Interviewer: The target is the CI repressor from Acetobacteraceae, possibly a single domain of it: MAYTTYMTHDPLKDVIAKVGGVSELAKHLRITSQAVSQWKKIPLNRLIEVERITGIDRTRLRPELAHLFRREESQP

The starting binder is an antibody Fv: VH: EVQLLESGGDLIQPGGSLRLSCAASGVTFSDYHMSWVRQAPGKGLEWVSIIWITGLTSYADSVKGRFTISRDNSKNTLYLQMHSLRAEDTAVYYCARSEKDMGMDVWGKGTTVTVSS VL: DIVMTQSPSFLSASVGDRVTITCRASQGVRYDLAWYQQKPGKAPKLLIQAASTLQSGVPSRFSGSGSGTEFTLTISSLQPEDFATYYCQQDHVRPLTFGQGTKVEIK

Where do they meet?

Designer: Every structure and outcome here is predicted by computation, and none is measured. Numbering runs sequentially along each chain.

Heavy-chain H33 and the CDR-H2 residues W52, I53, T54 and L56 cover a helical patch made of target V19, K27, H28, R52 and I53, while heavy-chain K100 meets target G55 in a loop. In CDR-L1, light-chain R30, Y31 and D32 reach target H9, D14, K18 and R60. In CDR-L3, light-chain D91, H92 and V93 lie against target D14, A17 and K18.

Interviewer: The first round is light-chain R30->Y. Is it predicted to bind more strongly?

Designer: Yes, it appears to, and it becomes the running best. Arginine hydrogen-bonds to target H9 and forms a salt bridge with target D14. Tyrosine gives up both bonds but stays against H9 and also rests on target R60. Light-chain Y31 loses its packing on R60, and light-chain D32 its salt bridge to target K18. A neutral ring may suit the neighbourhood of R60 better than another positive charge.

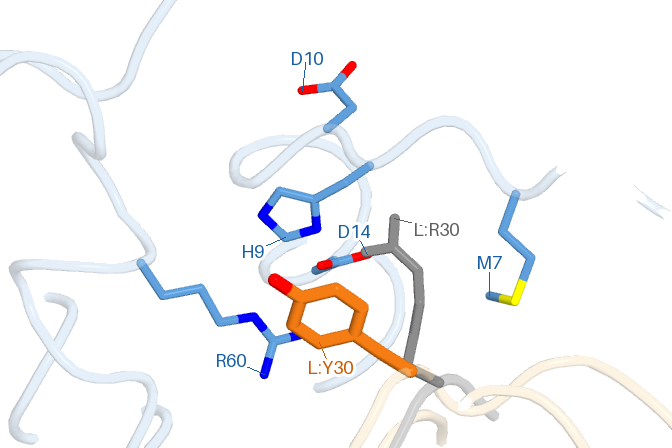
Light-chain R30->Y, with the old side chain gray, the new one orange, and target H9, D14 and R60 blue. These views use one predicted model apiece and draw its polar contacts as dashes; the description keeps to bonds found in a majority of the models.

Interviewer: How does light-chain H92->F rank against the running best?

Designer: Far below it, by prediction. Histidine sits against target D14, whereas the phenylalanine variant cannot be placed reliably. A wholly nonpolar ring may be a poor neighbour for that carboxylate.

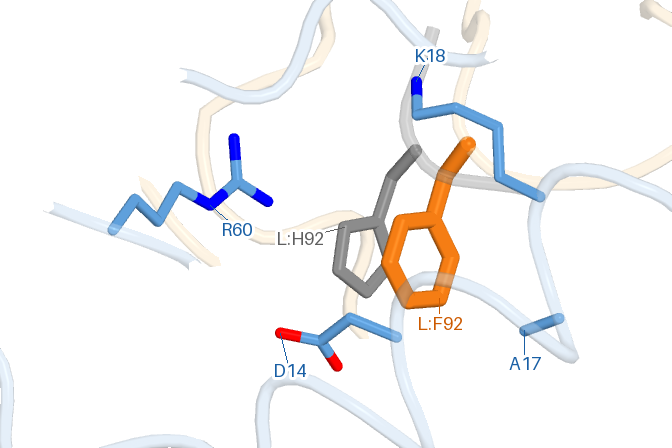
Light-chain H92->F with target D14, A17, K18 and R60.

Interviewer: Does light-chain Y30->W strengthen, weaken or preserve binding?

Designer: It weakens it greatly, by this estimate. Tyrosine lies against target H9 and R60, but tryptophan yields no trustworthy complex. Its double ring is perhaps too bulky for that space.

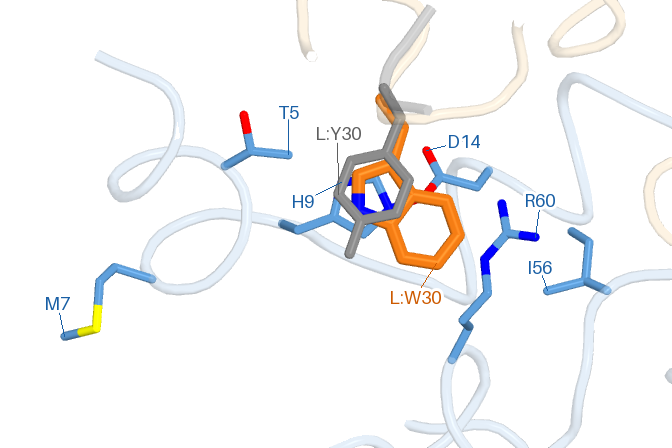
Light-chain Y30->W with target H9, D14 and R60.

Interviewer: Is light-chain G28->P expected to bind more strongly?

Designer: No, it is expected to bind more weakly. This CDR-L1 glycine has no lasting contact with the target, and proline only grazes target M7. Proline's rigid backbone may distort the loop for little return.

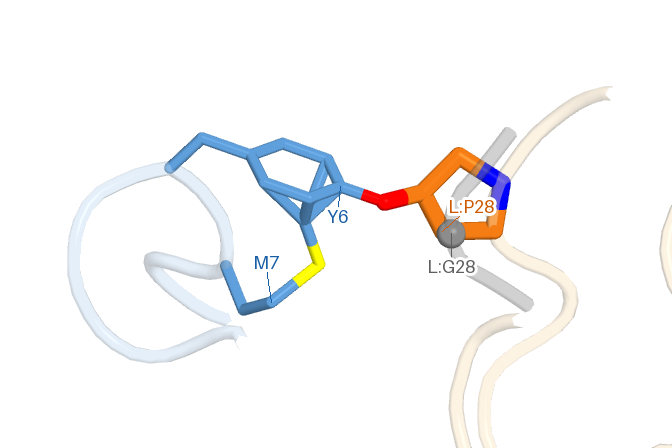
Light-chain G28->P with target Y6 and M7.

Interviewer: Where does heavy-chain W52->H rank?

Designer: Far below the running best in predicted binding. Tryptophan spans target V19, H28 and I53, and with histidine the binding arrangement becomes uncertain. A smaller, more polar ring probably cannot cover this largely hydrophobic patch.

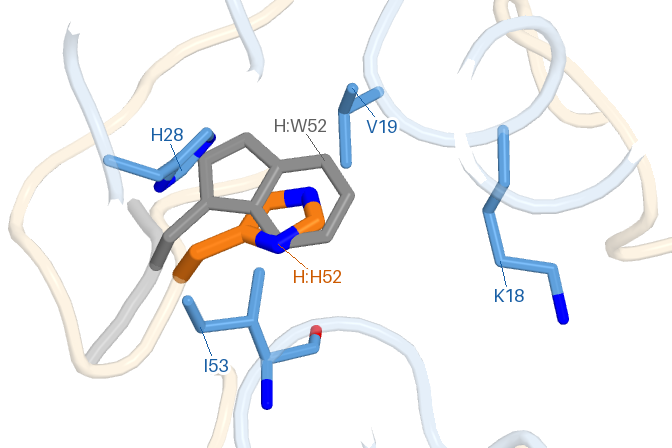
Heavy-chain W52->H, laid onto the earlier design's pose, with target V19, H28 and I53.

Interviewer: What is your estimate for light-chain G28->K?

Designer: It weakens predicted binding. Neither residue holds on to the target, but with lysine, light-chain Y30 slips off target R60. Since proline also does worse, glycine may permit a loop shape that positions its neighbours well.

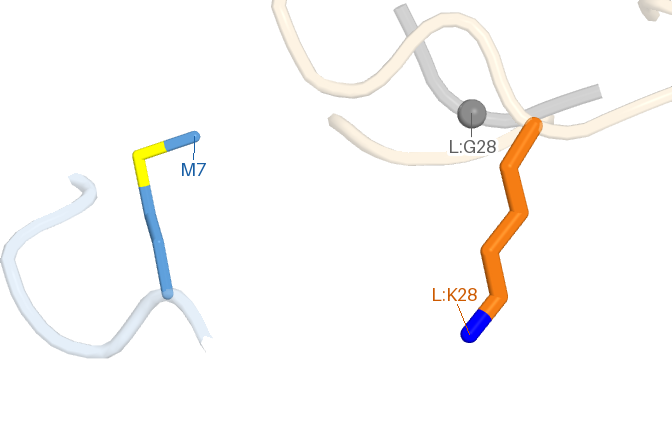
Light-chain G28->K with target M7.

Interviewer: Is light-chain H92->S predicted to bind more strongly?

Designer: No, it appears to bind more weakly. Serine makes a backbone hydrogen bond with target K18, and light-chain R94 gains contact with target G20, but the packing against target D14 disappears. Taken with phenylalanine, this suggests that both histidine's size and its polarity matter.

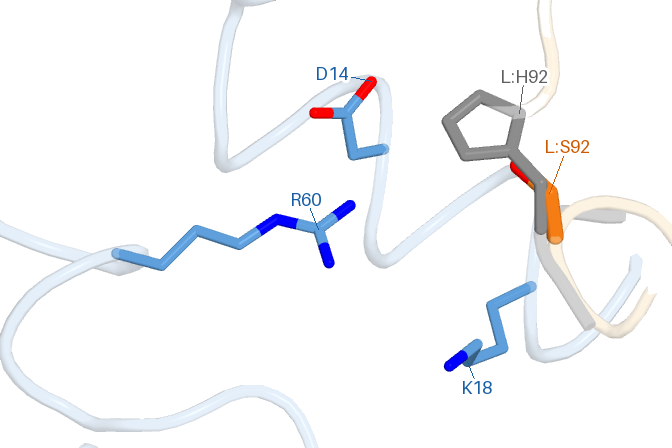
Light-chain H92->S with target D14, K18 and R60.

Interviewer: How should light-chain V93->A be ranked?

Designer: Above the running best, by prediction, so the substitution is carried forward. Alanine touches target A17 just as valine does. Next door, light-chain R94 gains a hydrogen bond to the backbone of target K18 and settles against target V19 and G20. The smaller side chain plausibly lets CDR-L3 sit closer.

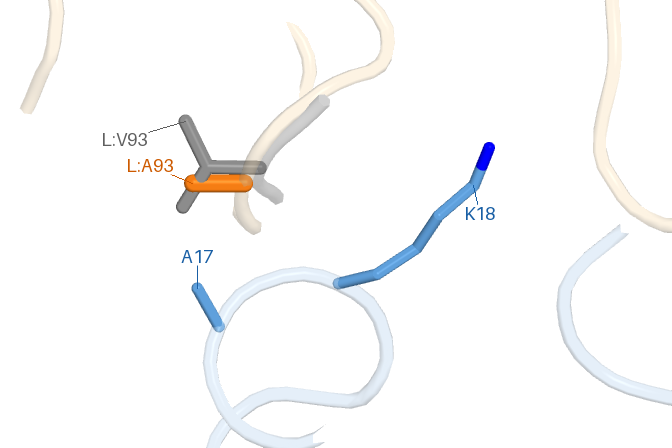
Light-chain V93->A with target A17 and K18.

Interviewer: Does light-chain D91->Q strengthen, weaken or preserve binding?

Designer: It preserves it, by this estimate, and aspartate stays. Both residues hydrogen-bond to target K18 through their own backbone, which may explain why the charge is dispensable.

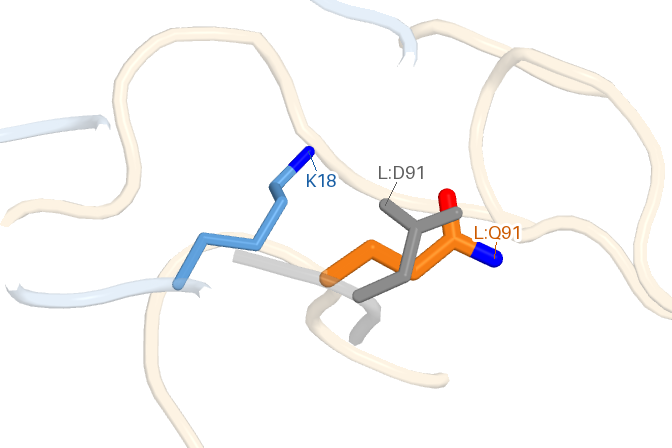
Light-chain D91->Q with target K18.

Interviewer: Is stronger binding predicted for light-chain Y30->D?

Designer: No, the prediction is far weaker binding. The ring's contact with target R60 goes, and aspartate puts a negative charge near target D14, which likely repels it. Light-chain R94 also loses its hydrogen bond to target K18.

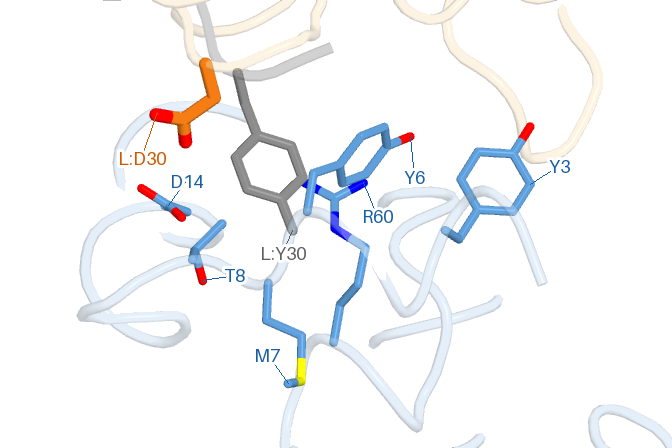
Light-chain Y30->D with target M7, D14 and R60.

Interviewer: Where does light-chain Y31->F stand?

Designer: Level with the running best in predicted binding, so tyrosine remains. It only brushes target R60, and phenylalanine makes no consistent contact. The bond from light-chain R94 to target K18 drops out here too, so that loss alone seems affordable.

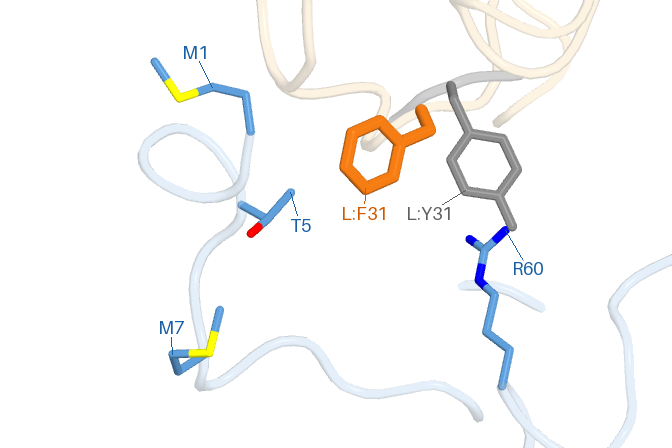
Light-chain Y31->F with target T5, M7 and R60.

Interviewer: What effect do you expect from heavy-chain L56->E?

Designer: It weakens binding sharply, by this estimate. Leucine leans on target K27 and H28, while glutamate leaves no dependable model of the complex. Despite the nearby lysine, this position seems to need nonpolar contact more than an opposite charge.

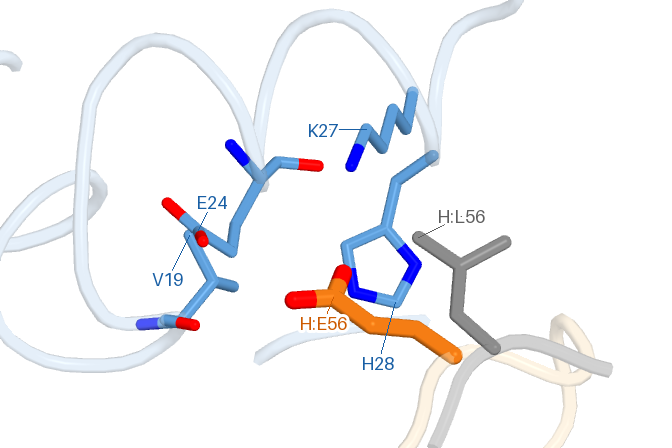
Heavy-chain L56->E, laid onto the earlier design's pose, with target E24, K27 and H28.

Interviewer: Is heavy-chain K100->G predicted to bind more strongly?

Designer: No, it appears comparable, and lysine is kept. This CDR-H3 residue forms a salt bridge with target E51 and lies against target G55, whereas glycine merely skims target T54 and G55. The contacts do not explain why losing so much costs so little.

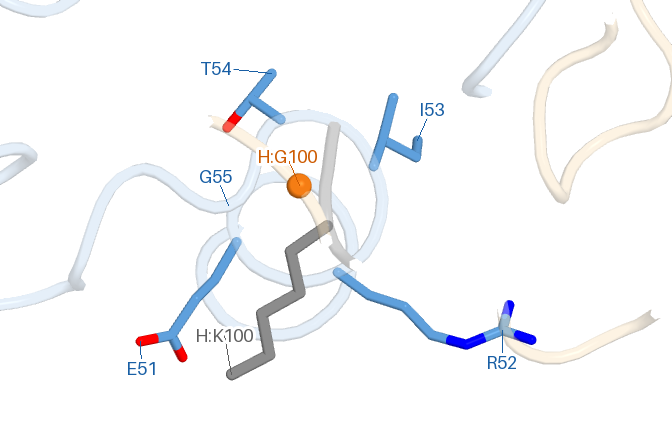
Heavy-chain K100->G with target E51, T54 and G55.

Interviewer: How does heavy-chain I53->L rank?

Designer: Level with the running best, as computed, so it is not adopted. Both isomers rest against target R52, although the leucine variant lacks the bond from light-chain R94 to target K18. The exact branching seems unimportant here.

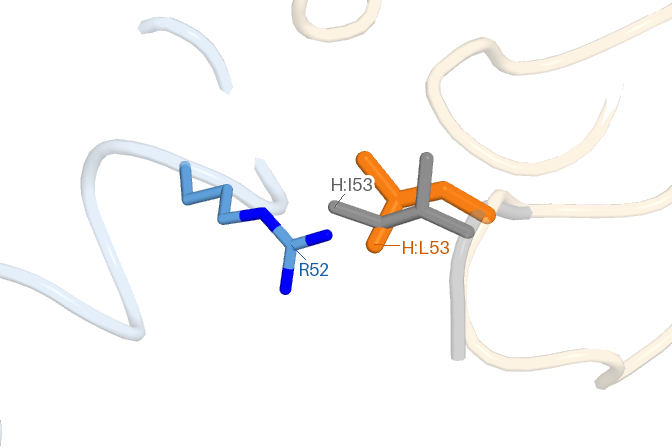
Heavy-chain I53->L with target R52.

Interviewer: Does heavy-chain T54->E strengthen, weaken or preserve binding?

Designer: It greatly weakens predicted binding. Threonine hydrogen-bonds to target H28 and fits against both it and target I53. The glutamate variant has no convincing placement, perhaps because a long, charged side chain cannot reproduce that compact fit.

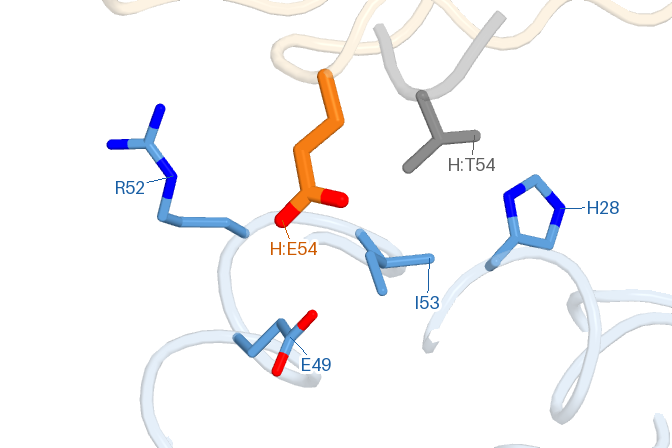
Heavy-chain T54->E with target H28, E49, R52 and I53.

Interviewer: Is heavy-chain W52->Q expected to bind more strongly?

Designer: No, it is expected to bind far more weakly. Without tryptophan across target V19, H28 and I53, the complex is again poorly defined. Glutamine and histidine can both donate hydrogen bonds, so the missing ingredient is probably broad nonpolar surface.

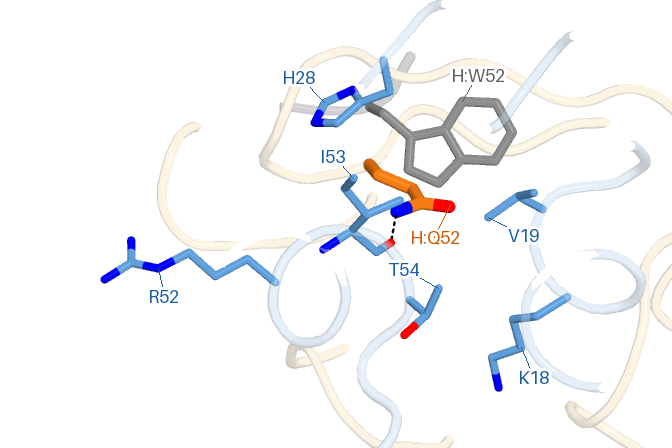
Heavy-chain W52->Q with target V19, H28 and I53.

Interviewer: How should light-chain R94->Y be ranked?

Designer: Far below the running best, by prediction. The arginine residue hydrogen-bonds to the backbone of target A17 and K18 and lies over target V19 and G20. Tyrosine only rests against K18. A flexible, positive donor probably suits this helix end, where backbone carbonyls tend to be exposed.

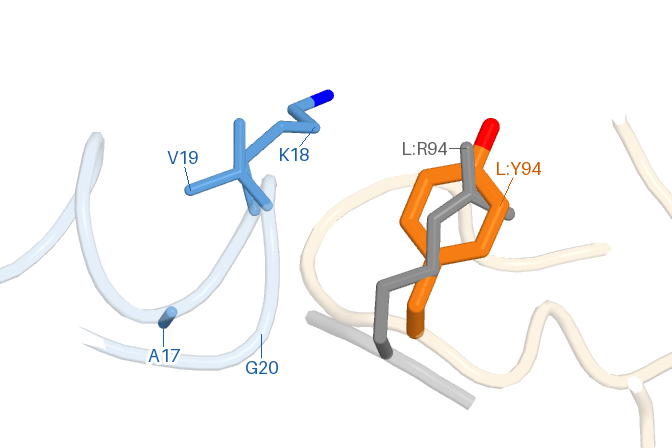
Light-chain R94->Y with target A17, K18, V19 and G20.

Interviewer: What is your estimate for heavy-chain L56->V?

Designer: It strengthens predicted binding and becomes the running best. Valine keeps leucine's contacts with target K27 and H28. Meanwhile, heavy-chain H33 gains a hydrogen bond to the backbone of target R52, and heavy-chain M102 reaches target G55. A shorter side chain that is still nonpolar may let the heavy chain seat more closely.

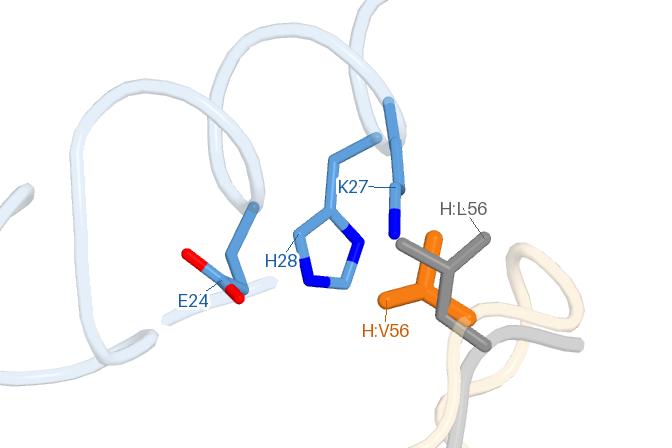
Heavy-chain L56->V with target E24, K27 and H28.

Interviewer: Which design is best overall?

Designer: The one combining light-chain R30->Y/V93->A with heavy-chain L56->V. Its predicted binding is far better than the start's, with moderate confidence in the modelled interface. Its sequence is: VH: EVQLLESGGDLIQPGGSLRLSCAASGVTFSDYHMSWVRQAPGKGLEWVSIIWITGVTSYADSVKGRFTISRDNSKNTLYLQMHSLRAEDTAVYYCARSEKDMGMDVWGKGTTVTVSS VL: DIVMTQSPSFLSASVGDRVTITCRASQGVYYDLAWYQQKPGKAPKLLIQAASTLQSGVPSRFSGSGSGTEFTLTISSLQPEDFATYYCQQDHARPLTFGQGTKVEIK

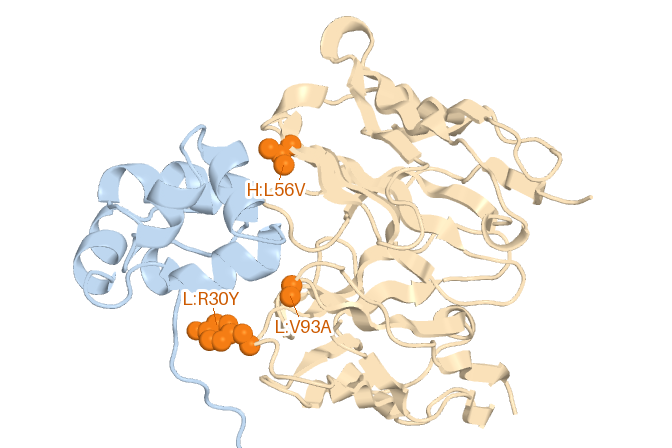
The whole final complex, with the target pale blue, the binder pale orange, and the side chains that differ from the start as orange spheres.

Interviewer: What does this target want from a binder?

Designer: On the heavy chain, the predictions favor a broad aromatic W52 over target V19, H28 and I53, a compact, hydrogen-bonding T54 at target H28, and a short, nonpolar V56 beside target K27. They argue against smaller polar residues at 52 and glutamate at 54 or 56.

On the light chain, they favor Y30 against target R60, a flexible G28, a polar ring at H92, a small A93, and R94 bonding to the backbone of target A17 and K18. They disfavor tryptophan or aspartate at 30, proline or lysine at 28, phenylalanine or serine at 92, and tyrosine at 94.

Light-chain 31 and 91 and heavy-chain 53 and 100 each tolerate the one substitution tried. Overall, the predictions favor keeping heavy-chain W52 and light-chain R94 as anchors and modestly trimming nonpolar side chains near them.